A VH–VL binder for a DUF2442 protein, followed mutation by mutation

The target is a DUF2442 domain-containing protein from Novosphingobium, and the sequence shown may be one domain of it. The binder is an antibody Fv, a VH domain paired with a VL domain. Every structure and every outcome described here is computed; nothing has been measured in an assay. Residues are numbered sequentially along each chain as shown, not by an antibody numbering scheme.

Target sequence: MPNLTFTTAVRKRSQDRYAVEFPGQWEATRYRFFIAGEVLEELGDLEPAIDAETALPVFDDQLGTLLPAADFVWSRSDKLQDEYVITSELLQEFKRDNHSLDEKDSPAEDGKQAF

Starting design: VH: QVQLPESGPRLVKPSETLSLTCSVSGESINNQFVLWTWIRQHPGKGLEWIGNINYKGTTNYSPSLKTRLTISIDTSKNQFYLRLNSATAADTAVYYCARMEEIYYVGGGSTYAILVWGQGTTVTVSS VL: DIVMTQSPLSLPVTPGEPASISCRSSQSLLVKSGYNYLDWYLQKPGQSPQLLIYLASIRLSGVPDRFSGSGSGTYFTLKISRVEAEDVGVYYCMQTYQLPPTFGQGTKVEIK

Modelled complex:
């Protein structure tokens, strides 16, 4: 069953908070997701405060963790907000609640032709 | 807002090389989530995927064109290119550059879709 | 190569009436997760194509809700519940299940 989708090609360092932001969509509704800068510092083993040139590569390298965490936060919400922030606390909560191996549905192997 | 103007000669003689440039504006071409793509549309016919290139220069080519086809990228100029050798009348078409971007879905998989197209440029191969 | 076959190839419509376009693939586009790698594009007269629907049924943000996609495996349908004048153009399905990605022949929707 289709759920939330993310378009990470348009991710950017946020203008109004210390975060990387990226859009998600459920049905016809768009949502703004933010990865707090503290999360990126922890995942990248970096000193605060990181700029766009540093933050975006960490975000890009960590999608396998960050997108499932964003889905976890959104799925538990009442979906009344259009913005969701993934903090260190929420990431840790996600990790505690998701002890099973990171098994993801395999994309069709043939979808890789669009690389 | 991202734009993808195509440029290059509109008339190509048979046996010569068809060469086009896509100039990417509004975004850095150095984006790992994007496949920079060439698509063409023959007169009175539908769309045909030609090939794509990623930010590192890795390519995929249409099997029917592969022996004549080169796609390249220049990140310093924010451009990617199409070269099709040994042109024939069958290569007459409208050529589009396209931004094929990755869309992730629940379960950790992804697909690609074309959210941005260039305006297209007509190339005629004729003596 | 996966062959994509559209029907009909020409579809004259009266404004306000529904329209339906089908797309068949020569092999299944369904992955284990239950998604189908099938997109729908519209090329309005004099314009470049634009994405309407991806993964067979997901409407791109900003696309009117009169457009809907359905189907699975080898058979897919795009429906327009009430055709408007701005909906005229050529509709294409496209598979991204495997290389090379391939398009259907197009369905020309026009006002009769």
């Amino acid at each position: 069953m289709p759920n939330l989708t993310f378009t990470t090609a348009v991710r950017k360092r946020s203008q109004d908070r210390y975060a990387v932001e990226f859009p998600g969509q459920w049905e016809a509704t768009r949502y703004r997701f933010f990865i707090a800068g503290e999360v990126l510092e922890e995942l990248g083993d970096l000193e605060p405060a990181i700029d766009a040139e540093t933050a975006l590569p960490v975000f890009d390298d960590q999608l396998g963790t960050l997108l499932p965490a964003a889905d976890f936060v959104w799925s538990r919400s009442d979906k009344l907000q259009d913005e969701y922030v993934i903090t260190s606390e929420l990431l840790q909560e996600f990790k505690r609640d998701n002890h099973s191996l990171d098994e993801k549905d395999s994309p069709a192997e043939d979808g890789k032709q669009a690389f | 807002q991202v734009q993808l103007p195509e440029s290059g000669p509109r008339l190509v003689k048979p046996s010569e090389t068809l060469s086009l440039t896509c100039s990417v504006s509004g975004e850095s071409i150095n984006n790992q989530f994007v496949l920079w793509t060439w698509i063409r549309q023959h007169p009175g016919k539908g769309l045909e995927w030609i090939g794509n290139i990623n930010y590192k220069g890795t390519t995929n080519y249409s099997p029917s064109l592969k022996t004549r086809l080169t796609i390249s990228i220049d990140t310093s100029k924010n451009q990617f290119y199409l070269r099709l050798n040994s042109a024939t009348a069958a290569d007459t078409a409208v050529y589009y550059c396209a931004r094929m971007e990755e869309i992730y879905y629940v379960g950790g998989g992804s697909t690609y879709a074309i959210l941005v197209w260039g305006q297209g440029t007509t190339v005629t191969v004729s003596s | 190569d996966i062959v994509m076959t559209q029907s009909p190839l020409s579809l004259p419509v009266t404004p306000g009436e529904p329209a339906s376009i089908s797309c068949r693939s020569s092999q299944s586009l369904l992955v284990k997760s239950g998604y189908n790698y099938l997109d729908w594009y519209l090329q309005k007269p004099g314009q470049s194509p634009q994405l309407l629907i991806y993964l067979a049924s997901i409407r791109l943000s900003g696309v009117p809700d009169r457009f809907s996609g359905s189907g699975s495996g080898t058979y897919f349908t795009l429906k327009i519940s009430r055709v408007e004048a701005e909906d005229v153009g050529v509709y294409y399905c496209m598979q991204t299940y495997q290389l090379p990605p391939t398009f259907g022949q197009g369905t020309k929707v026009e006002i009769k």

The starting design has no settled place on the target: the modelling gives no arrangement of the two that can be trusted, so no contact can be assigned to any of its residues. It serves as the first working design. Each trial alters the current working design, which is replaced only when a trial is predicted to surpass it.

The first trial combines VH Tyr104→Phe, in CDR-H3, with VL Leu60→Ala, in CDR-L2. Following these mutations, the complex with the target is predicted to be less stable. One removes a hydroxyl group and the other shortens a nonpolar side chain. With no reliable pose before or after, the contacts cannot say which matters, and the starting design stays.

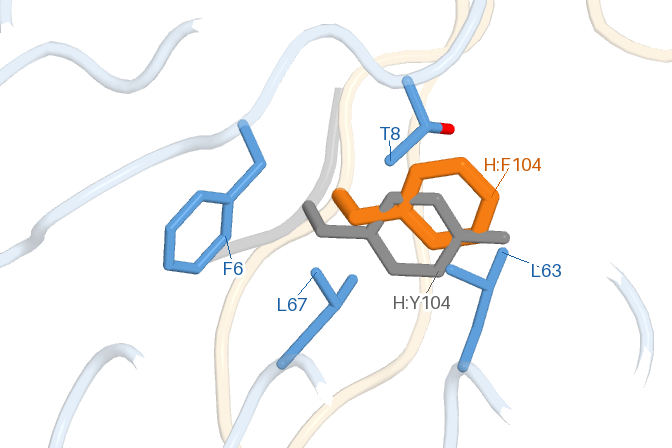
Close-up of VH Tyr104→Phe, with the old side chain in gray, the new one in orange and target residues Phe6, Thr8, Leu63 and Leu67 in blue. Each close-up shows one of several predicted models, with close polar atoms joined by dashes; only those that persist from model to model count as bonds in the text.

The second trial pairs VH Val106→Pro, in CDR-H3, with VL Ser33→Asn, in CDR-L1. The pair is predicted to weaken affinity for the target. Proline restricts the backbone of a loop, while asparagine is larger than serine and still polar. Again neither version has a dependable pose, so the cause stays open and the working design is unchanged.

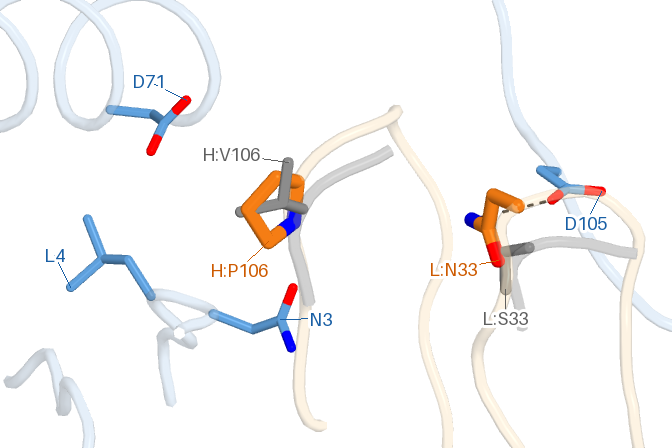
Close-up of VH Val106→Pro and VL Ser33→Asn, with target residues Asn3, Leu4, Asp71 and Asp105.

The third trial makes three mutations in CDR-H3, VH Glu102→Asp, Ile103→Leu and Gly109→Asn, and one in CDR-L2, VL Arg59→Phe. Versus the working design, this combination is predicted to bind worse. The first two are conservative swaps; the others add a side chain to a glycine and replace a positive charge with an aromatic ring. No trustworthy contacts exist to separate them, and the mutations are dropped.

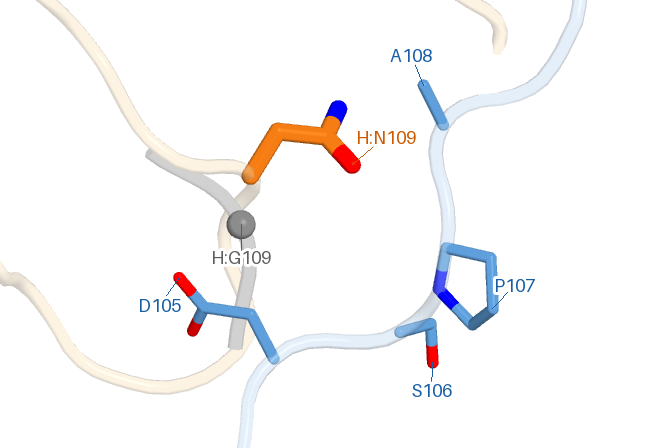
Close-up of VH Gly109→Asn, the old binder laid onto the new pose, with target residues Asp105, Ser106, Pro107 and Ala108.

The fourth trial replaces two CDR-H3 glycines, VH Gly107→Tyr and Gly109→His. Following these mutations, the complex is predicted to be about equally stable. Two ring-bearing side chains now stand where there were none, yet the binder still finds no settled position. The working design remains the starting one.

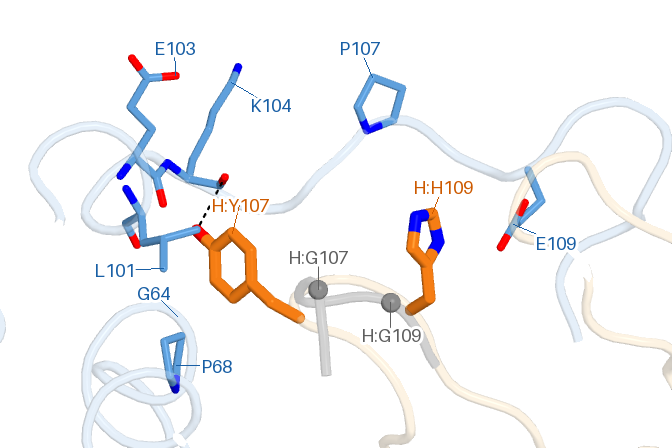
Close-up of VH Gly107→Tyr and Gly109→His, with target residues Gly64, Pro68, Leu101, Glu103, Lys104, Pro107 and Glu109.

The fifth trial is a single mutation in CDR-H1, VH Phe33→Tyr. It is predicted to improve affinity for the target by a large margin. The model now shows a defined interface in which Tyr33 packs against the target's Thr8, Ala9, Arg11, Asp60 and Leu63 and hydrogen-bonds to Asp60. Because the mutation stands alone, the gain belongs to it. The likely reason is the added hydroxyl, which lets an aromatic side chain also satisfy a polar neighbor. This becomes the working design.

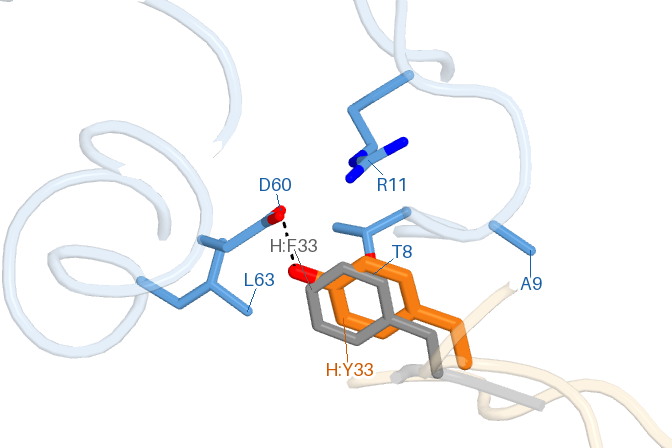
Close-up of VH Phe33→Tyr, with target residues Thr8, Ala9, Arg11, Asp60 and Leu63.

The sixth trial changes VH Tyr33→Val, VH Asn52→Asp in CDR-H2, VH Tyr104→Phe and VL Tyr54→Phe in the framework. Versus the working design, this set is predicted to bind far worse, and the defined pose disappears. Beforehand, Tyr33 makes the contacts just described, Asn52 only grazes Phe115, Tyr104 packs on Thr8, Leu63 and Leu67 while its backbone bonds to that of Phe6, and VL Tyr54 hydrogen-bonds to Thr5. Valine cannot replace tyrosine's ring or its hydrogen bond, which probably contributes, but the four effects are not separated. The mutations are set aside.

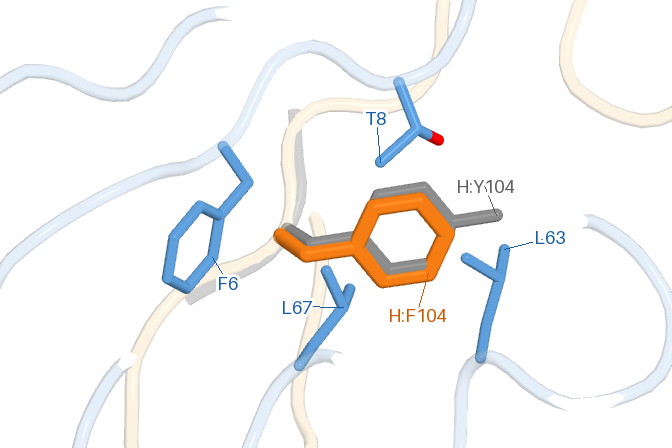
Close-up of VH Tyr104→Phe, with target residues Phe6, Thr8, Leu63 and Leu67.

The seventh trial joins VH Gln32→Asp, in CDR-H1, to VL Tyr97→Phe, in CDR-L3. Following these mutations, the complex is predicted to be far less stable, with no reliable pose left. In the working design, Gln32 packs against the target's Asp60, and VL Tyr97 against Gly111 and Lys112. An aspartate at position 32 would put a second negative charge beside Asp60, a plausible source of repulsion, though the pair is not tested apart. The working design stands.

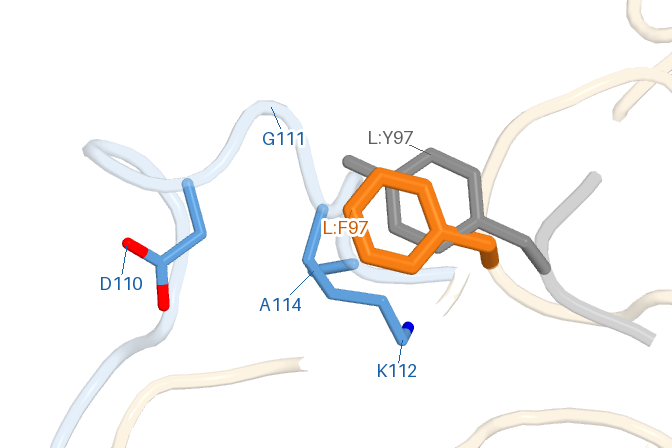
Close-up of VL Tyr97→Phe, with target residues Asp110, Gly111, Lys112 and Ala114.

The eighth trial brings VH Leu35→Lys in CDR-H1, VH Asn52→Asp, VL Lys32→Pro in CDR-L1 and VL Leu99→Trp in CDR-L3. The set is predicted to leave affinity for the target about as it is. Lys35 and VL Trp99 both still pack on Phe115, as the leucines do. Asp52 loses a marginal touch on Phe115, while VL Pro32 now packs on Asp110, where Lys32 only grazes Glu109. The largely preserved packing on Phe115 fits the small net effect. None of the four is carried forward.

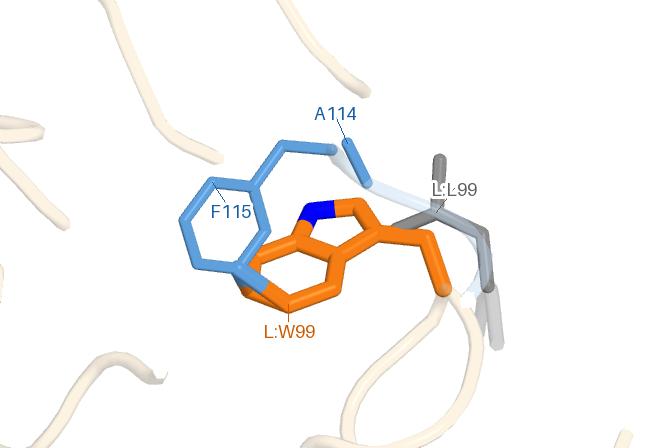
Close-up of VL Leu99→Trp, with target residues Ala114 and Phe115.

The ninth trial combines VH Tyr112→Trp, in CDR-H3, with VL Val31→Ile and Ser33→Asn, in CDR-L1, and VL Tyr97→Phe. Versus the working design, this combination is predicted to bind better. Trp112 keeps the packing on Phe115, and Ile31 keeps that on Asp110. Asn33 moves from a light touch on Asp110 to packing on Asp105. Phe97 still packs on Gly111 and Lys112, and its backbone now bonds to that of Gln113. Nearby, the backbones of VL Lys32 and Leu99 gain hydrogen bonds to Asp110 and Gln113, and Lys32 also packs on Asp110. The firmer hold on this loop may explain the gain, but no single mutation can claim it. All four enter the working design.

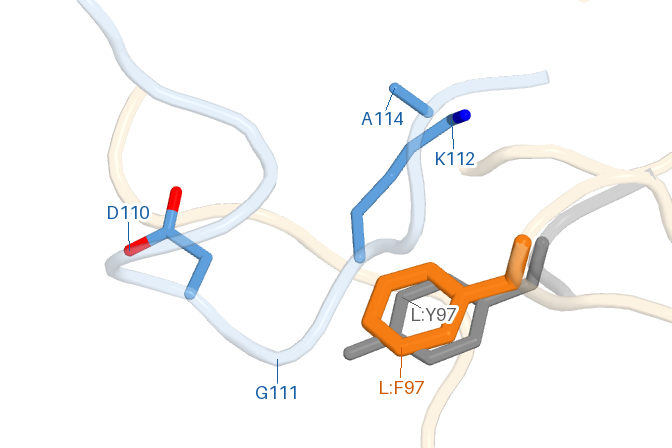
Close-up of VL Tyr97→Phe, with target residues Asp110, Gly111, Lys112 and Ala114.

The tenth trial makes VH Tyr33→Phe, VL Asn33→Gln, VL Tyr35→Arg in CDR-L1 and VL Phe97→Leu. Following these mutations, the complex is predicted to be far less stable, and the pose is lost. The old side chains include VH Tyr33 bonded to Asp60, VL Asn33 packed on Asp105, VL Tyr35 hydrogen-bonded to Asn3 and VL Phe97 packed on Gly111 and Lys112. Losing the hydroxyl at VH position 33 is a likely contributor, in keeping with the single mutation tried earlier, but the other three may add to the damage. The working design is kept.

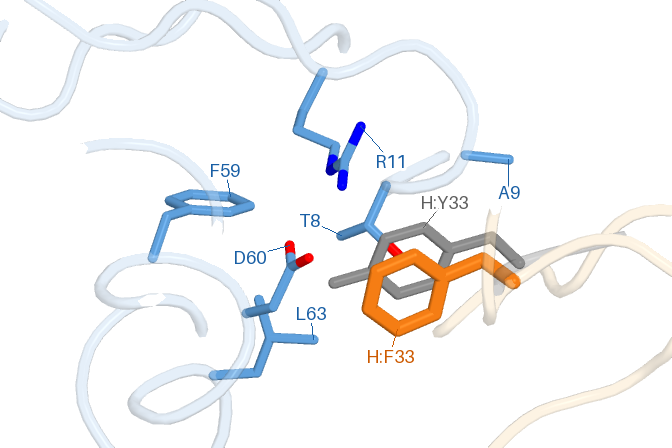
Close-up of VH Tyr33→Phe, with target residues Thr8, Ala9, Arg11, Phe59, Asp60 and Leu63.

The eleventh trial pairs VH Tyr104→Phe with VL Ser61→Leu, in CDR-L2. The pair is predicted to improve affinity for the target. Phe104 keeps every contact of Tyr104: packing on Thr8, Leu63 and Leu67, and the backbone bond with Phe6. Where Ser61 packs on Arg30 alone, Leu61 reaches Gln25, Ala28 and Arg30, and VL Tyr54 adds a hydrogen bond to Gln25. The larger nonpolar surface of leucine probably helps, though the shares of the two mutations are unknown. Both are carried forward.

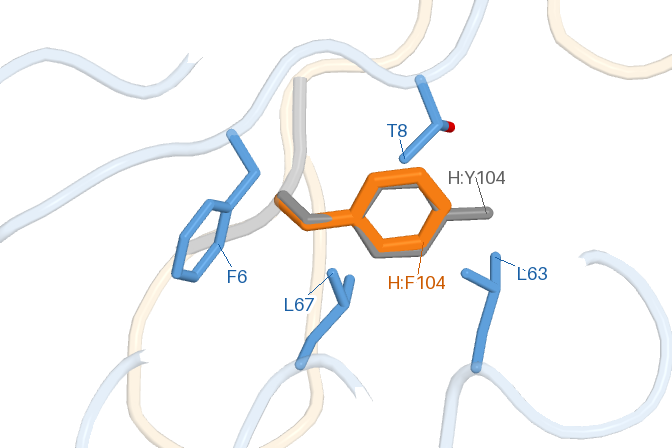
Close-up of VH Tyr104→Phe, with target residues Phe6, Thr8, Leu63 and Leu67.

The twelfth trial makes two CDR-H3 mutations, VH Glu101→Tyr and Val106→Ile. Versus the working design, the pair is predicted to bind worse. Glu101 packs on Thr7 and Ala9, whereas Tyr101 keeps only Ala9, and neighboring Ile103 also lets go of Thr7. Ile106 packs on Asp71 just as Val106 does, so its extra bulk earns no new contact. Which change is to blame is unclear, and neither is kept.

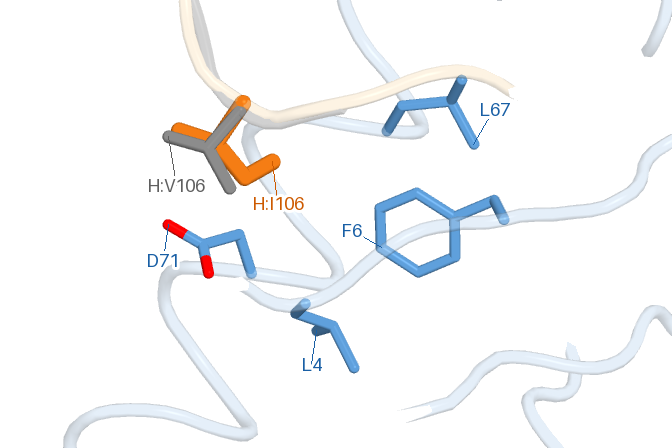
Close-up of VH Val106→Ile, with target residues Leu4, Phe6, Leu67 and Asp71.

The thirteenth trial changes VH Tyr33→Leu, VH Glu101→Gly, VL Ile31→Arg and VL Tyr54→Phe. Following these mutations, the complex is predicted to be far less stable, and the binder shifts on the target. Leu33 still packs on Thr8, Ala9, Asp60 and Leu63 but loses Arg11 and the hydrogen bond to Asp60. Gly101 only grazes Ala9, Arg31 gives up Pro107 and Asp110, and Phe54 loses its hydrogen bonds to Thr5 and Gln25. New hydrogen bonds, such as VH Asn31 to Arg11, do not make up for this. Loss of polar partners is a reasonable explanation, shared among several mutations. The working design is unchanged.

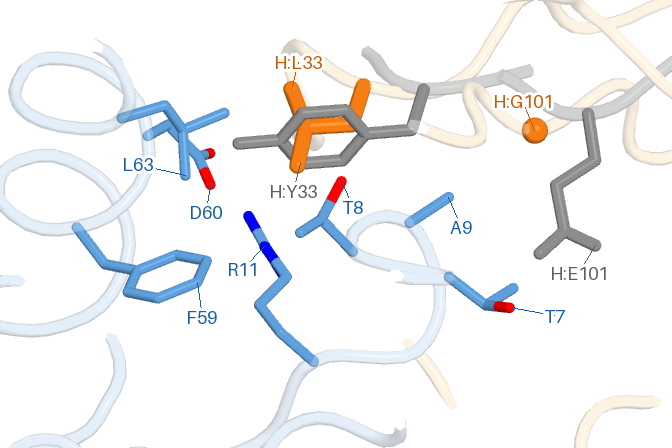
Close-up of VH Tyr33→Leu and Glu101→Gly, with target residues Thr7, Thr8, Ala9, Arg11, Phe59, Asp60 and Leu63.

The fourteenth trial combines VH Tyr33→His with VL Ile31→Val. The pair is predicted to weaken affinity for the target. On contacts alone this is surprising: His33 keeps all the packing of Tyr33 and the hydrogen bond to Asp60, and adds one to Thr8. VL Val31, however, packs on Lys112 instead of Pro107 and Asp110. The contacts do not settle the reason, and they warn against judging an interface by its number of hydrogen bonds. Tyr33 and Ile31 stay.

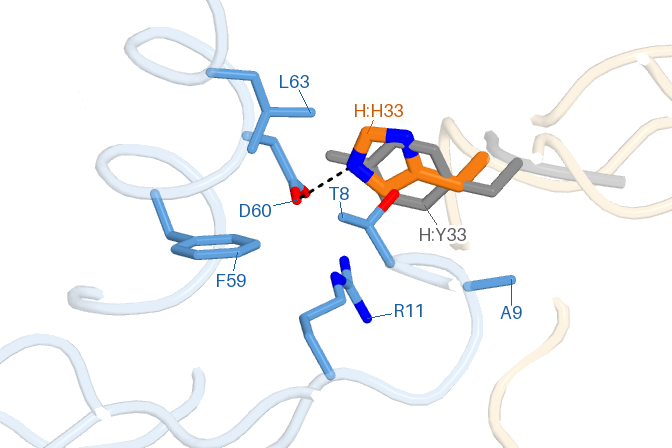
Close-up of VH Tyr33→His, with target residues Thr8, Ala9, Arg11, Phe59, Asp60 and Leu63.

The fifteenth trial joins VH Trp36→Asp, in CDR-H1, to VH Glu101→Tyr. Versus the working design, the pair is predicted to bind better. Neither Trp36 nor Asp36 has a steady contact with the target. Tyr101 packs on Ala9 but not Thr7, while Met100 loses Phe115 and Ile103 loses Thr7. The direct contacts therefore do not explain the gain. Both mutations join the working design.

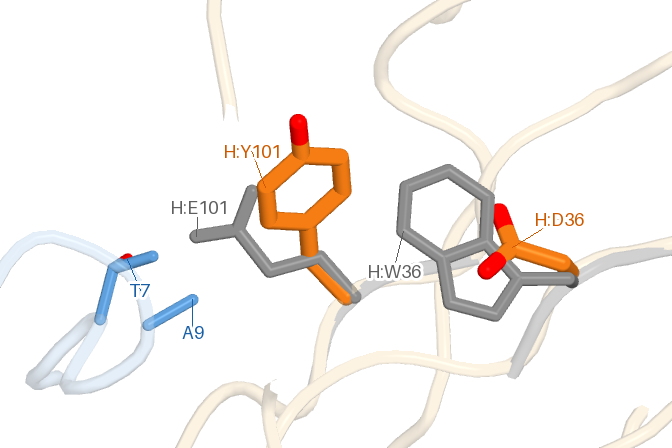
Close-up of VH Glu101→Tyr and Trp36→Asp, with target residues Thr7 and Ala9.

The sixteenth trial pairs VH Tyr33→Leu with VL Tyr35→Phe. Following these mutations, the complex is predicted to be far less stable. Leu33 again loses Arg11 and the hydrogen bond to Asp60, and VL Phe35 packs on Asn3 where Tyr35 hydrogen-bonds to it. New packing by Met100 on Phe115 and by Tyr101 on Val10 does not compensate. Both mutations remove a hydroxyl that bonds to the target, which probably matters, though their shares cannot be divided. Neither is kept.

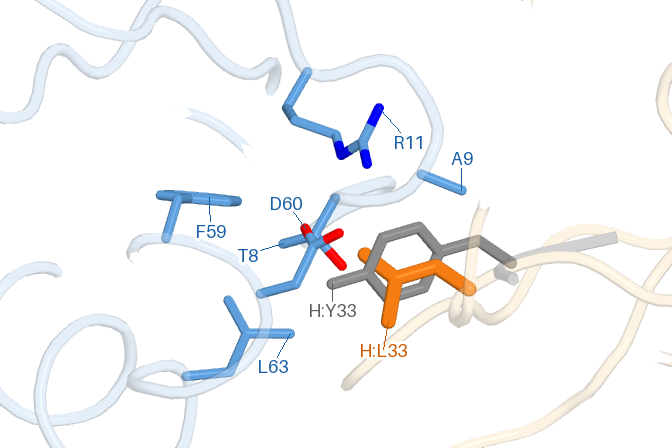
Close-up of VH Tyr33→Leu, with target residues Thr8, Ala9, Arg11, Phe59, Asp60 and Leu63.

The best design overall is therefore the one from the fifteenth trial, predicted to bind far better than the starting design and to hold a well-defined pose.

Final design: VH: QVQLPESGPRLVKPSETLSLTCSVSGESINNQYVLDTWIRQHPGKGLEWIGNINYKGTTNYSPSLKTRLTISIDTSKNQFYLRLNSATAADTAVYYCARMYEIFYVGGGSTWAILVWGQGTTVTVSS VL: DIVMTQSPLSLPVTPGEPASISCRSSQSLLIKNGYNYLDWYLQKPGQSPQLLIYLASIRLLGVPDRFSGSGSGTYFTLKISRVEAEDVGVYYCMQTFQLPPTFGQGTKVEIK

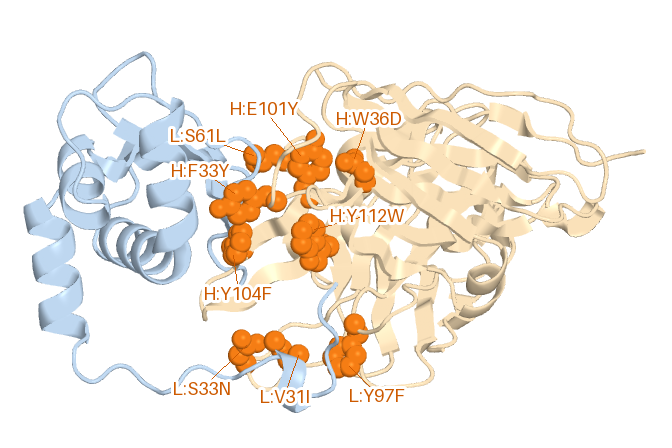
The whole final complex, target in pale blue and binder in pale orange, with the side chains that differ from the starting design as orange spheres.

For this target, the predictions favor a binder built around a tyrosine at VH position 33, where an aromatic ring meets Thr8, Ala9, Arg11 and Leu63 and a hydroxyl serves Asp60. Phenylalanine there is clearly inferior when compared alone; valine, leucine and histidine also fare worse, but always alongside other mutations. Next to it, the predictions favor neutral Gln32, which hydrogen-bonds to Asp60, and advise caution with a negative charge.

In CDR-H3, an aromatic residue at position 104 suits the patch formed by Thr8, Leu63 and Leu67, and phenylalanine serves without the hydroxyl. Tyr101 is acceptable in the final setting, though it also appears in a losing pair. Val106 is best left alone, since proline and isoleucine both appear only in weaker combinations.

The target's tail, from Asp110 to Phe115, favors nonpolar and aromatic partners: Trp112 and Leu35 of VH, and Leu99 and Phe97 of VL, with backbone hydrogen bonds from the light chain to Lys112 and Gln113. At VL position 61, a leucine covering Gln25, Ala28 and Arg30 looks better than a small serine. Tyrosines at VL positions 35 and 54 offer hydrogen bonds to Asn3, and to Thr5 and Gln25. Removing those hydroxyls is best avoided, although each such loss comes with a change at VH position 33, so its own cost remains uncertain.